# Shaping a minibinder for a macro domain

The target is a macro domain-containing protein, or possibly one domain of it: MIDAIVNAANSSLLGGGGVDGAIHKAAGSRLVEECKTLGGCDTGEAKITGGYRLPAKYVIHTVGPRGEKPDLLKNCYTNSLKVMLANKLRSIAFPCISTGIYGYPNLPAAHVAAYAVRKHLEAHGDQVDRVIFCLFMPEDKEIYEQLLQSYFPLE

The starting binder has 70 residues: MARLTREERRELKRQFREALAEARRLARGGGPAARVRLFVLKIRANYRNMTAEDLYIEIVRVINEVDAAQ

A model of the two together, with the target as the first chain:
Amino acid sequence: MIDAIVNAANSSLLGGGGVDGAIHKAAGSRLVEECKTLGGCDTGEAKITGGYRLPAKYVIHTVGPRGEKPDLLKNCYTNSLKVMLANKLRSIAFPCISTGIYGYPNLPAAHVAAYAVRKHLEAHGDQVDRVIFCLFMPEDKEIYEQLLQSYFPLE
Amino acid sequence: MARLTREERRELKRQFREALAEARRLARGGGPAARVRLFVLKIRANYRNMTAEDLYIEIVRVINEVDAAQ
Repeated sequence: MIDAIVNAANSSLLGGGGVDGAIHKAAGSRLVEECKTLGGCDTGEAKITGGYRLPAKYVIHTVGPRGEKPDLLKNCYTNSLKVMLANKLRSIAFPCISTGIYGYPNLPAAHVAAYAVRKHLEAHGDQVDRVIFCLFMPEDKEIYEQLLQSYFPLE
Repeated sequence: MARLTREERRELKRQFREALAEARRLARGGGPAARVRLFVLKIRANYRNMTAEDLYIEIVRVINEVDAAQ
């Protein structure tokens, strides 16, 4: 079982639309009950909960910026990975954070994501078994395929 | 709640196994970035009657099933 699934949350941590809505629906109502104890989460920060009925041991909730704010988006990835290490988790799945309705353009967002993960794995790669980028739109698939050769050359 | 069909699940499992096999071959090649443990699962978001957000969760379920079978 994958250790952590990342939720593209809002600052309340109490659910919303998009990935957040799908996460809460699949987890069941105990997830939001735990989230109420956390006191929200600032943009760029990350907090951990149990996975409940999700197909992961834990959820790492992170709050993406609205609009193109590279430092805050970088913090989403960096802080999620730090939370993963602090809890001795070795596998994580990311959605695309802040793209779509939050308004971050897909190509710059992919650069931020790939760079943040590359830097984390350079420093802590022996503590990480797997980082999964879950890509659904043809635009994102094409972008990430090109960027992975630059950030994580496979040959 | 929308779910993947059996055929869609088989296709995702095949794609994931191919990605795992490729990653194992490349990890033996050496080089700084090849020593980084990274898997990228790339799924088209045109599965019938399923939002991209629901597909995210189902992809994680499929990954878990493939890992358990290994």

The site includes a target strand running from R130 to L135, the loop and helix that follow it, and nearby residues such as I2, I5, V19 and P55. All structures and changes in binding here come from computation, not measurement. Each trial mutates the working design, the best binder so far, which at the outset has no reliable bound pose.

## Trial 1: A to I at position 45, Y to I at position 56

With no dependable contacts for A45 or Y56, what do two isoleucines do? Predicted affinity hardly moves, and neither is kept. I56 lies against target I5, A93, P95 and C134, apparently to no net benefit, while I45 finds no lasting partner.

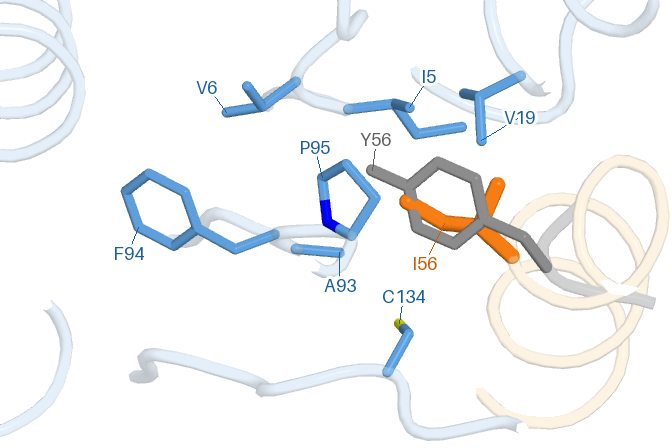
Y to I at position 56, with the old side chain gray, the new one orange, and target residues including I5, A93 and P95 blue. Throughout, dashed lines are the polar contacts of just the one model drawn; the discussion ignores those that don't recur across predictions.

## Trial 2: K to D at position 42

Loop residue K42 has no defined partner either, so does reversing its charge matter? The variant scores about level and is set aside. Its pose remains uncertain, leaving no contacts to interpret.

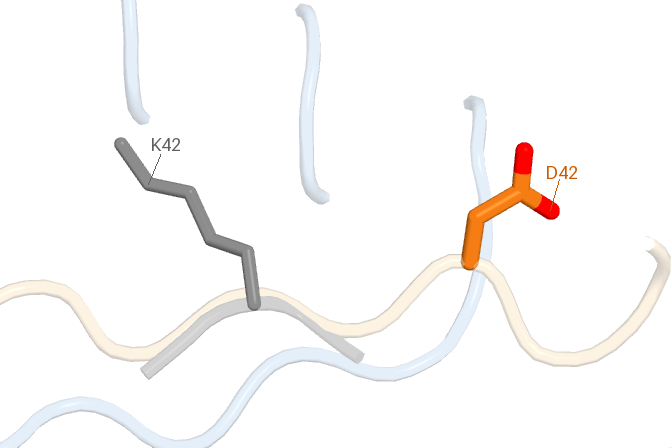
K to D at position 42, with the old binder overlaid on the new pose and no target residue near enough to draw.

## Trial 3: R to Y at position 37, E to P at position 53

What about changing R37 in the binder's strand and E53 in its second helix, both still without reliable contacts? The pair is predicted to strengthen binding and is kept. Y37 packs against and hydrogen-bonds to target R130, and its backbone pairs with target V131. P53 rests on target G18 and V19. Removing a positive charge near R130 may help, as may a compact ring beside V19, but the effects cannot be separated.

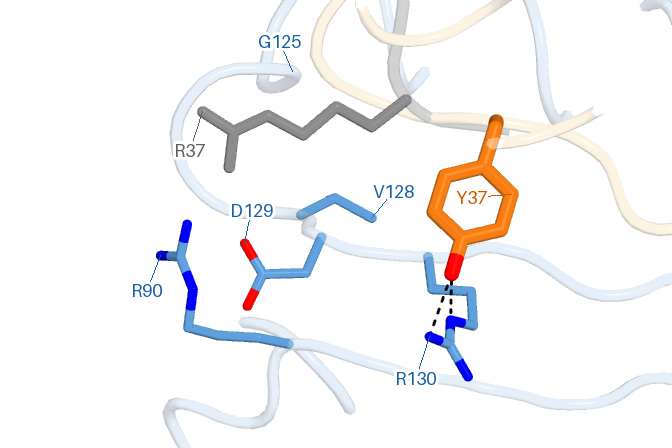
R to Y at position 37, near target V128, D129 and R130.

## Trial 4: N to I at position 64

N64 touches target M1 and hydrogen-bonds to the target backbone at I2 and P55. Can isoleucine stand in? Predicted affinity decreases, so asparagine stays. The pose becomes uncertain again, probably because a hydrocarbon side chain cannot supply those anchoring bonds.

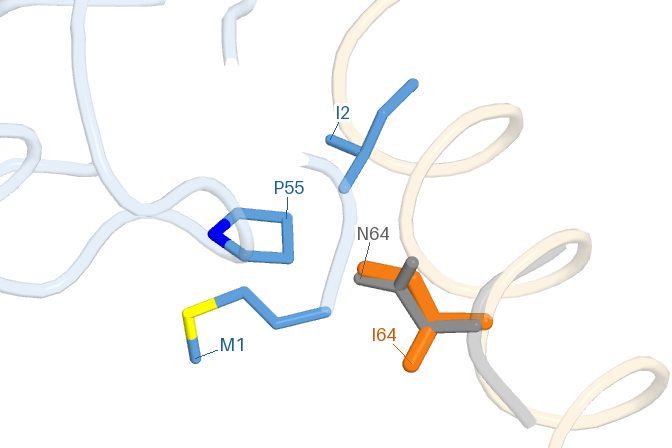
N to I at position 64, with target M1, I2 and P55.

## Trial 5: L to M at position 41

L41 grazes target F133 and L135. What does a more flexible methionine do? The predicted effect is neutral, and leucine remains. M41 only brushes L135, suggesting that neither side chain contributes much in this pose.

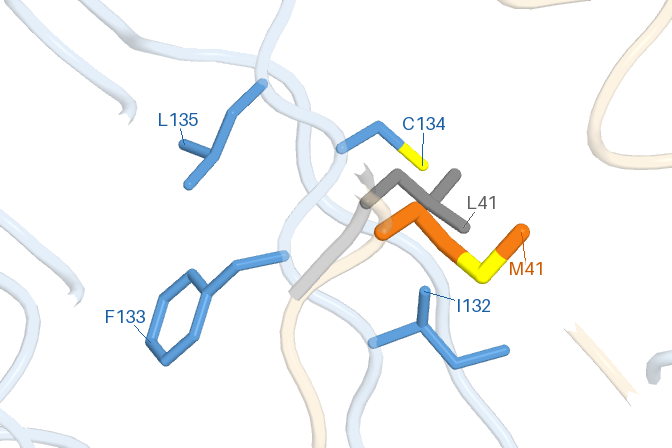
L to M at position 41, beside target I132 through L135.

## Trial 6: G to N at position 30, K to D at position 42

G30 has no steady partner, while K42 lies against target K141 and forms a salt bridge with target E145. What follows when both change? Predicted affinity increases, and both mutations carry forward.

N30 skims target E155 and D42 meets target P138. Binder P32 settles against target R118, L121 and F152, while binder V36 and L38 lose some packing, suggesting a wider rearrangement. D42 alone made no difference in trial 2, but that binder lacked a settled pose, so the credit stays unresolved.

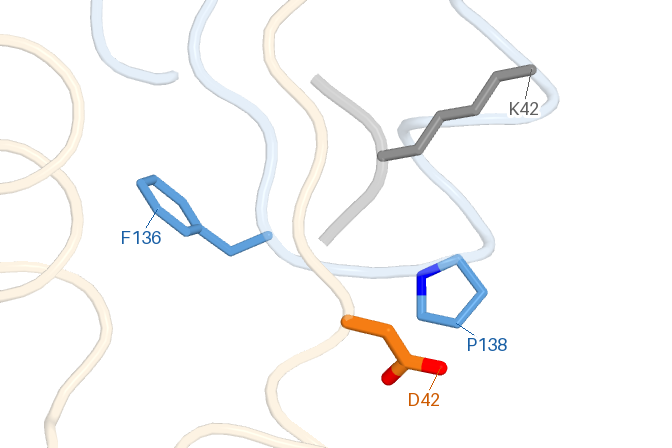
K to D at position 42, with the old binder overlaid on the new pose near target F136 and P138.

## Trial 7: P to G at position 53

Does it matter if P53 loses the ring that rests on target G18 and V19? Predicted binding is essentially unchanged, and proline stays. G53 only grazes those residues and target A22, so the ring's packing seems dispensable.

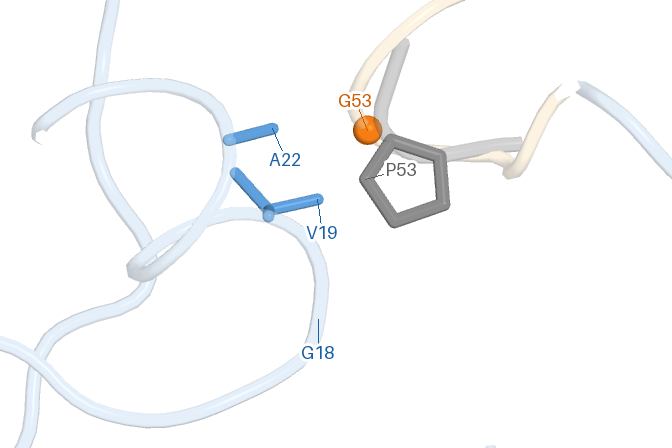
P to G at position 53, facing target G18, V19 and A22.

## Trial 8: R to K at position 35, V to A at position 40

R35 touches target L121 and D129 and hydrogen-bonds to the target backbone at G125, V128 and V131. V40 sits against target L135 and K141. How do smaller residues fare? The variant scores above the working design and replaces it. K35 keeps the hydrogen bonds and the D129 contact, and A40 keeps both partners. Less bulk may ease the fit, though the contacts do not explain the gain.

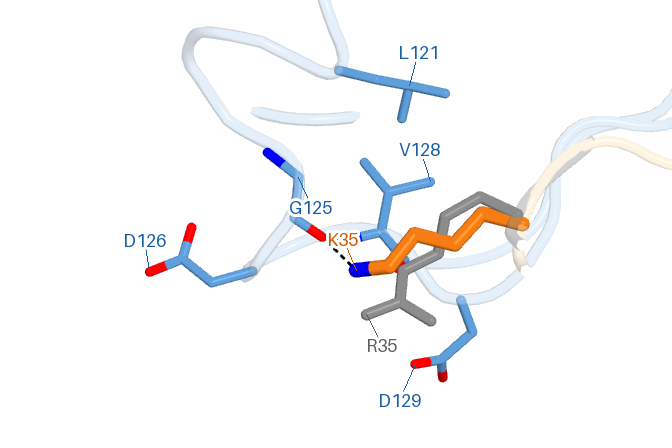
R to K at position 35, among target L121, G125, V128 and D129.

## Trial 9: F to M at position 39

F39 pairs with target F133 and L135 through its backbone. Does its side chain count? The predicted effect of methionine is positive, and it is adopted. The pairing persists, and binder K35 gains contact with target G125. Perhaps a slimmer, flexible side chain lets the strand settle more comfortably.

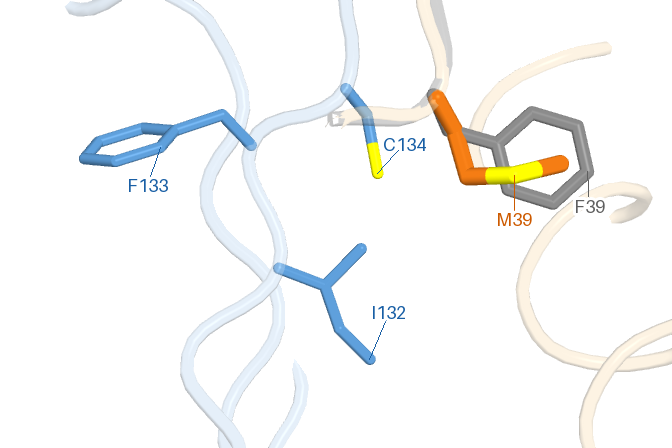
F to M at position 39, alongside target I132, F133 and C134.

## Trial 10: A to S at position 40, I to Q at position 63

A40 contacts target L135 and K141, and I63 contacts target I2 and I132. What if both become polar? Predicted affinity decreases sharply, and the pair is dropped. S40 holds its contacts, but Q63 loses I2, and binder I43 loses its backbone bond to target F136. A polar amide probably suits two isoleucine neighbours poorly, although serine may share the blame.

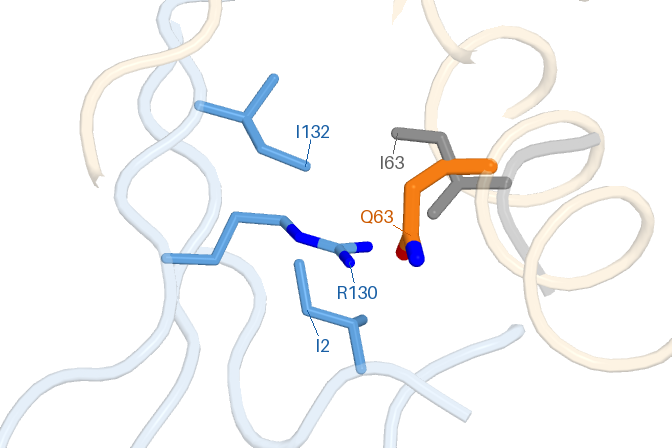
I to Q at position 63, with target I2, R130 and I132.

## Trial 11: L to E at position 55

L55 leans on target F136. How does glutamate do there? It is predicted to weaken binding greatly, so leucine stays. E55 scarcely reaches the ring, and binder L41 loses its F136 contact too. The likely problem is a charge where the aromatic ring favors nonpolar cover.

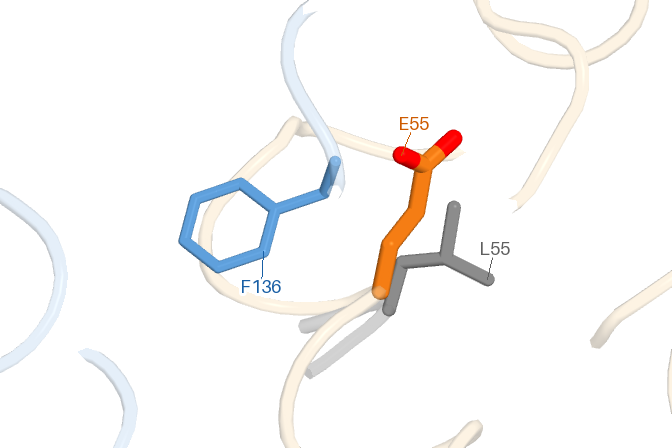
L to E at position 55, beside target F136.

## Trial 12: D to N at position 42, R to L at position 44

D42 touches target P138, while R44 lies along target M137 and P138 and forms a salt bridge with target E139. What happens without their charges? The variant scores far below the working design and is discarded. N42 shifts to target K141, L44 has no stable contact, and binder L41 loses its backbone bond to target L135. Losing the arginine's hold is a plausible cause, though not an isolated one.

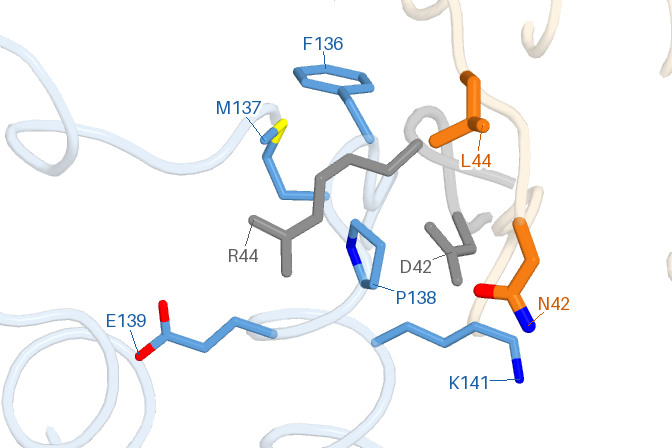
D to N at position 42 and R to L at position 44, near target M137, P138, E139 and K141.

## Trial 13: M to Y at position 1, Y to L at position 37

Binder M1 has no regular partner, whereas Y37 covers target R130 and I132 and pairs with the target strand. What comes of replacing both? The predicted effect is negative, and neither is kept. Y1 brushes target K25, and L37 retains the tyrosine's partners. A broad ring may cover them better, but the contacts leave the cause open.

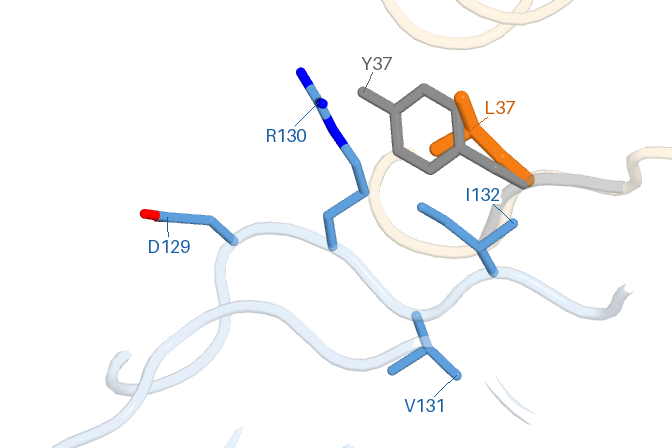
Y to L at position 37, against target D129 through I132.

## Trial 14: E to R at position 22

E22, in the binder's first helix, just reaches target L154. What does arginine do here? Predicted affinity increases, and the mutation joins the working design. R22 packs against target L148 and L154 and hydrogen-bonds to the backbone of target F152. Its longer reach and ability to donate hydrogen bonds probably explain the gain.

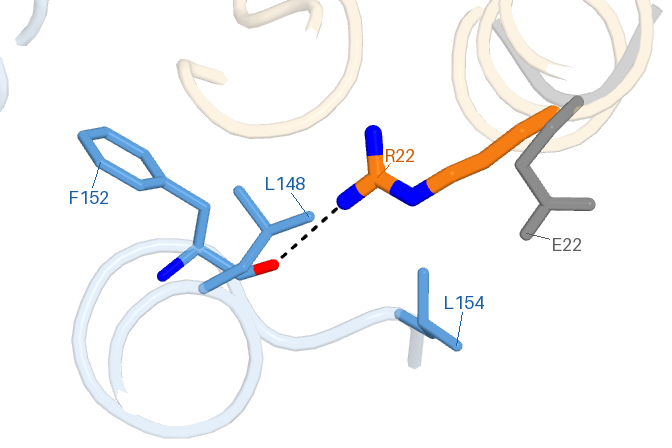
E to R at position 22, with target L148, F152 and L154.

## Trial 15: G to R at position 29, V to I at position 60

G29 makes no lasting contact, and V60 nestles among target I2, I5 and P55. Does enlarging both change anything? The variant scores about the same and is not adopted. R29 forms a salt bridge with target E155 and bonds to the backbone of target L154, while I60 loses I5. Gains and losses may cancel.

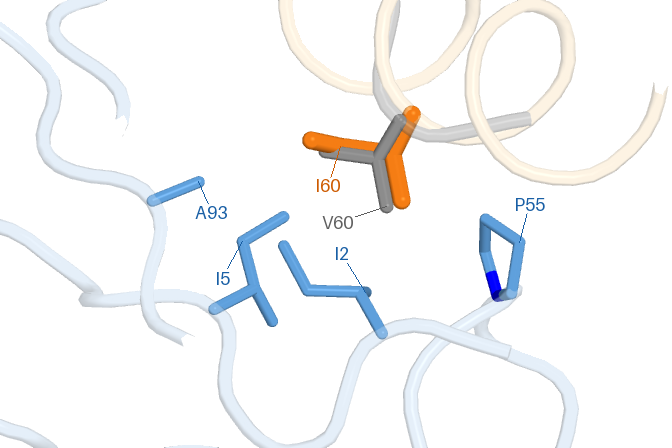
V to I at position 60, among target I2, I5, P55 and A93.

## Trial 16: R to Q at position 44, I to V at position 63

R44 engages target M137, P138 and E139, and I63 spans target I2 and I132. Can shorter side chains serve? They are predicted to weaken binding substantially and are dropped. Q44 has no steady partner, and V63 loses I2. Both losses echo earlier trials, suggesting that reach matters, although neither position is tested alone.

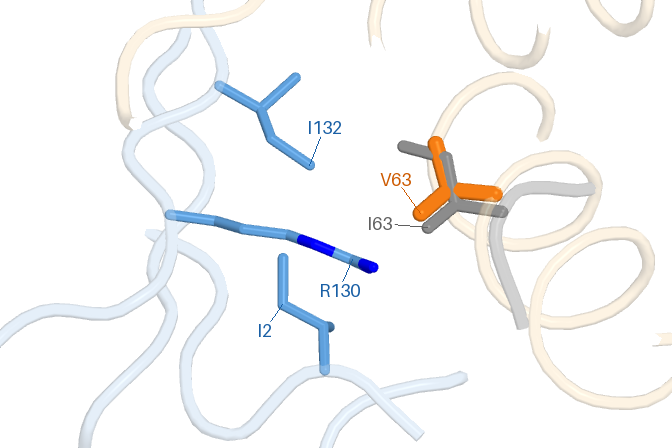
I to V at position 63, near target I2, R130 and I132.

## Trial 17: F to Y at position 16, V to I at position 60

F16 grazes target R130, and V60 touches target I2, I5 and P55. What do an added hydroxyl and methyl do? The predicted effect is strongly negative, so the working design stands. Y16 hydrogen-bonds to R130 and I60 keeps the valine's partners, but binder R22 loses its bond to target F152, and binder R44 its salt bridge. The mutations may shift the binder off these anchors. Trial 15 tolerates I60, which casts suspicion on Y16, unless R29 masks a cost there.

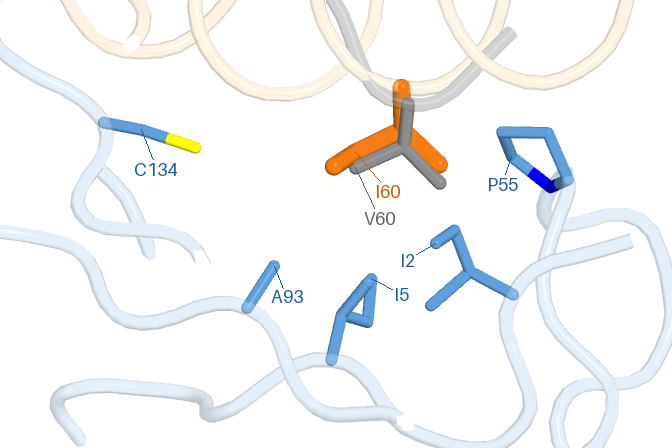
V to I at position 60, with target I2, I5, P55 and C134.

## The resulting design and what the target wants

The best design comes from trial 14 and is predicted to bind far more strongly than the start, with a well-defined interface. It carries the new residues R22, N30, K35, Y37, M39, A40, D42 and P53.

Its sequence is: MARLTREERRELKRQFREALARARRLARGNGPAAKVYLMALDIRANYRNMTAPDLYIEIVRVINEVDAAQ

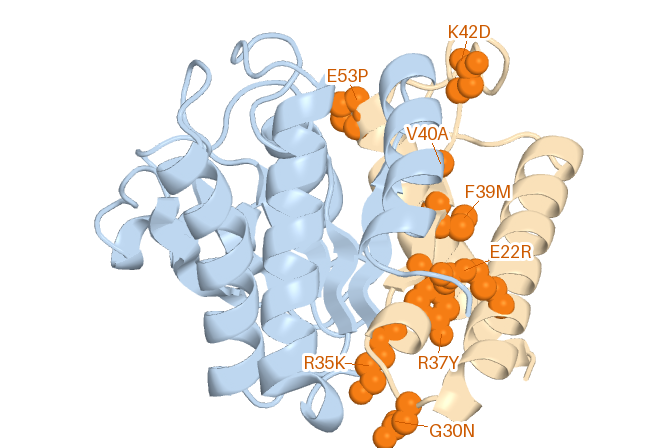
The whole final complex, with the target pale blue, the binder pale orange, and side chains that differ from the start as orange spheres.

The predictions favor a binder whose backbone, from positions 35 to 43, pairs along target V131 to F136. Methionine is preferred to phenylalanine at 39, while K35, Y37, A40 and D42 have support only from paired mutations. On the second helix, the modelled interface uses Y56 against target I5, A93 and P95, leucine at 55 against target F136, and probably a nonpolar side chain as long as isoleucine at 63.

Around this core, the predictions favor polar anchors: asparagine at 64 and arginine at 22 for the target backbone, and probably arginine at 44 for target E139. They argue against putting a charge at 55, stripping these anchors, or adding a peripheral hydrogen bond at the expense of established contacts.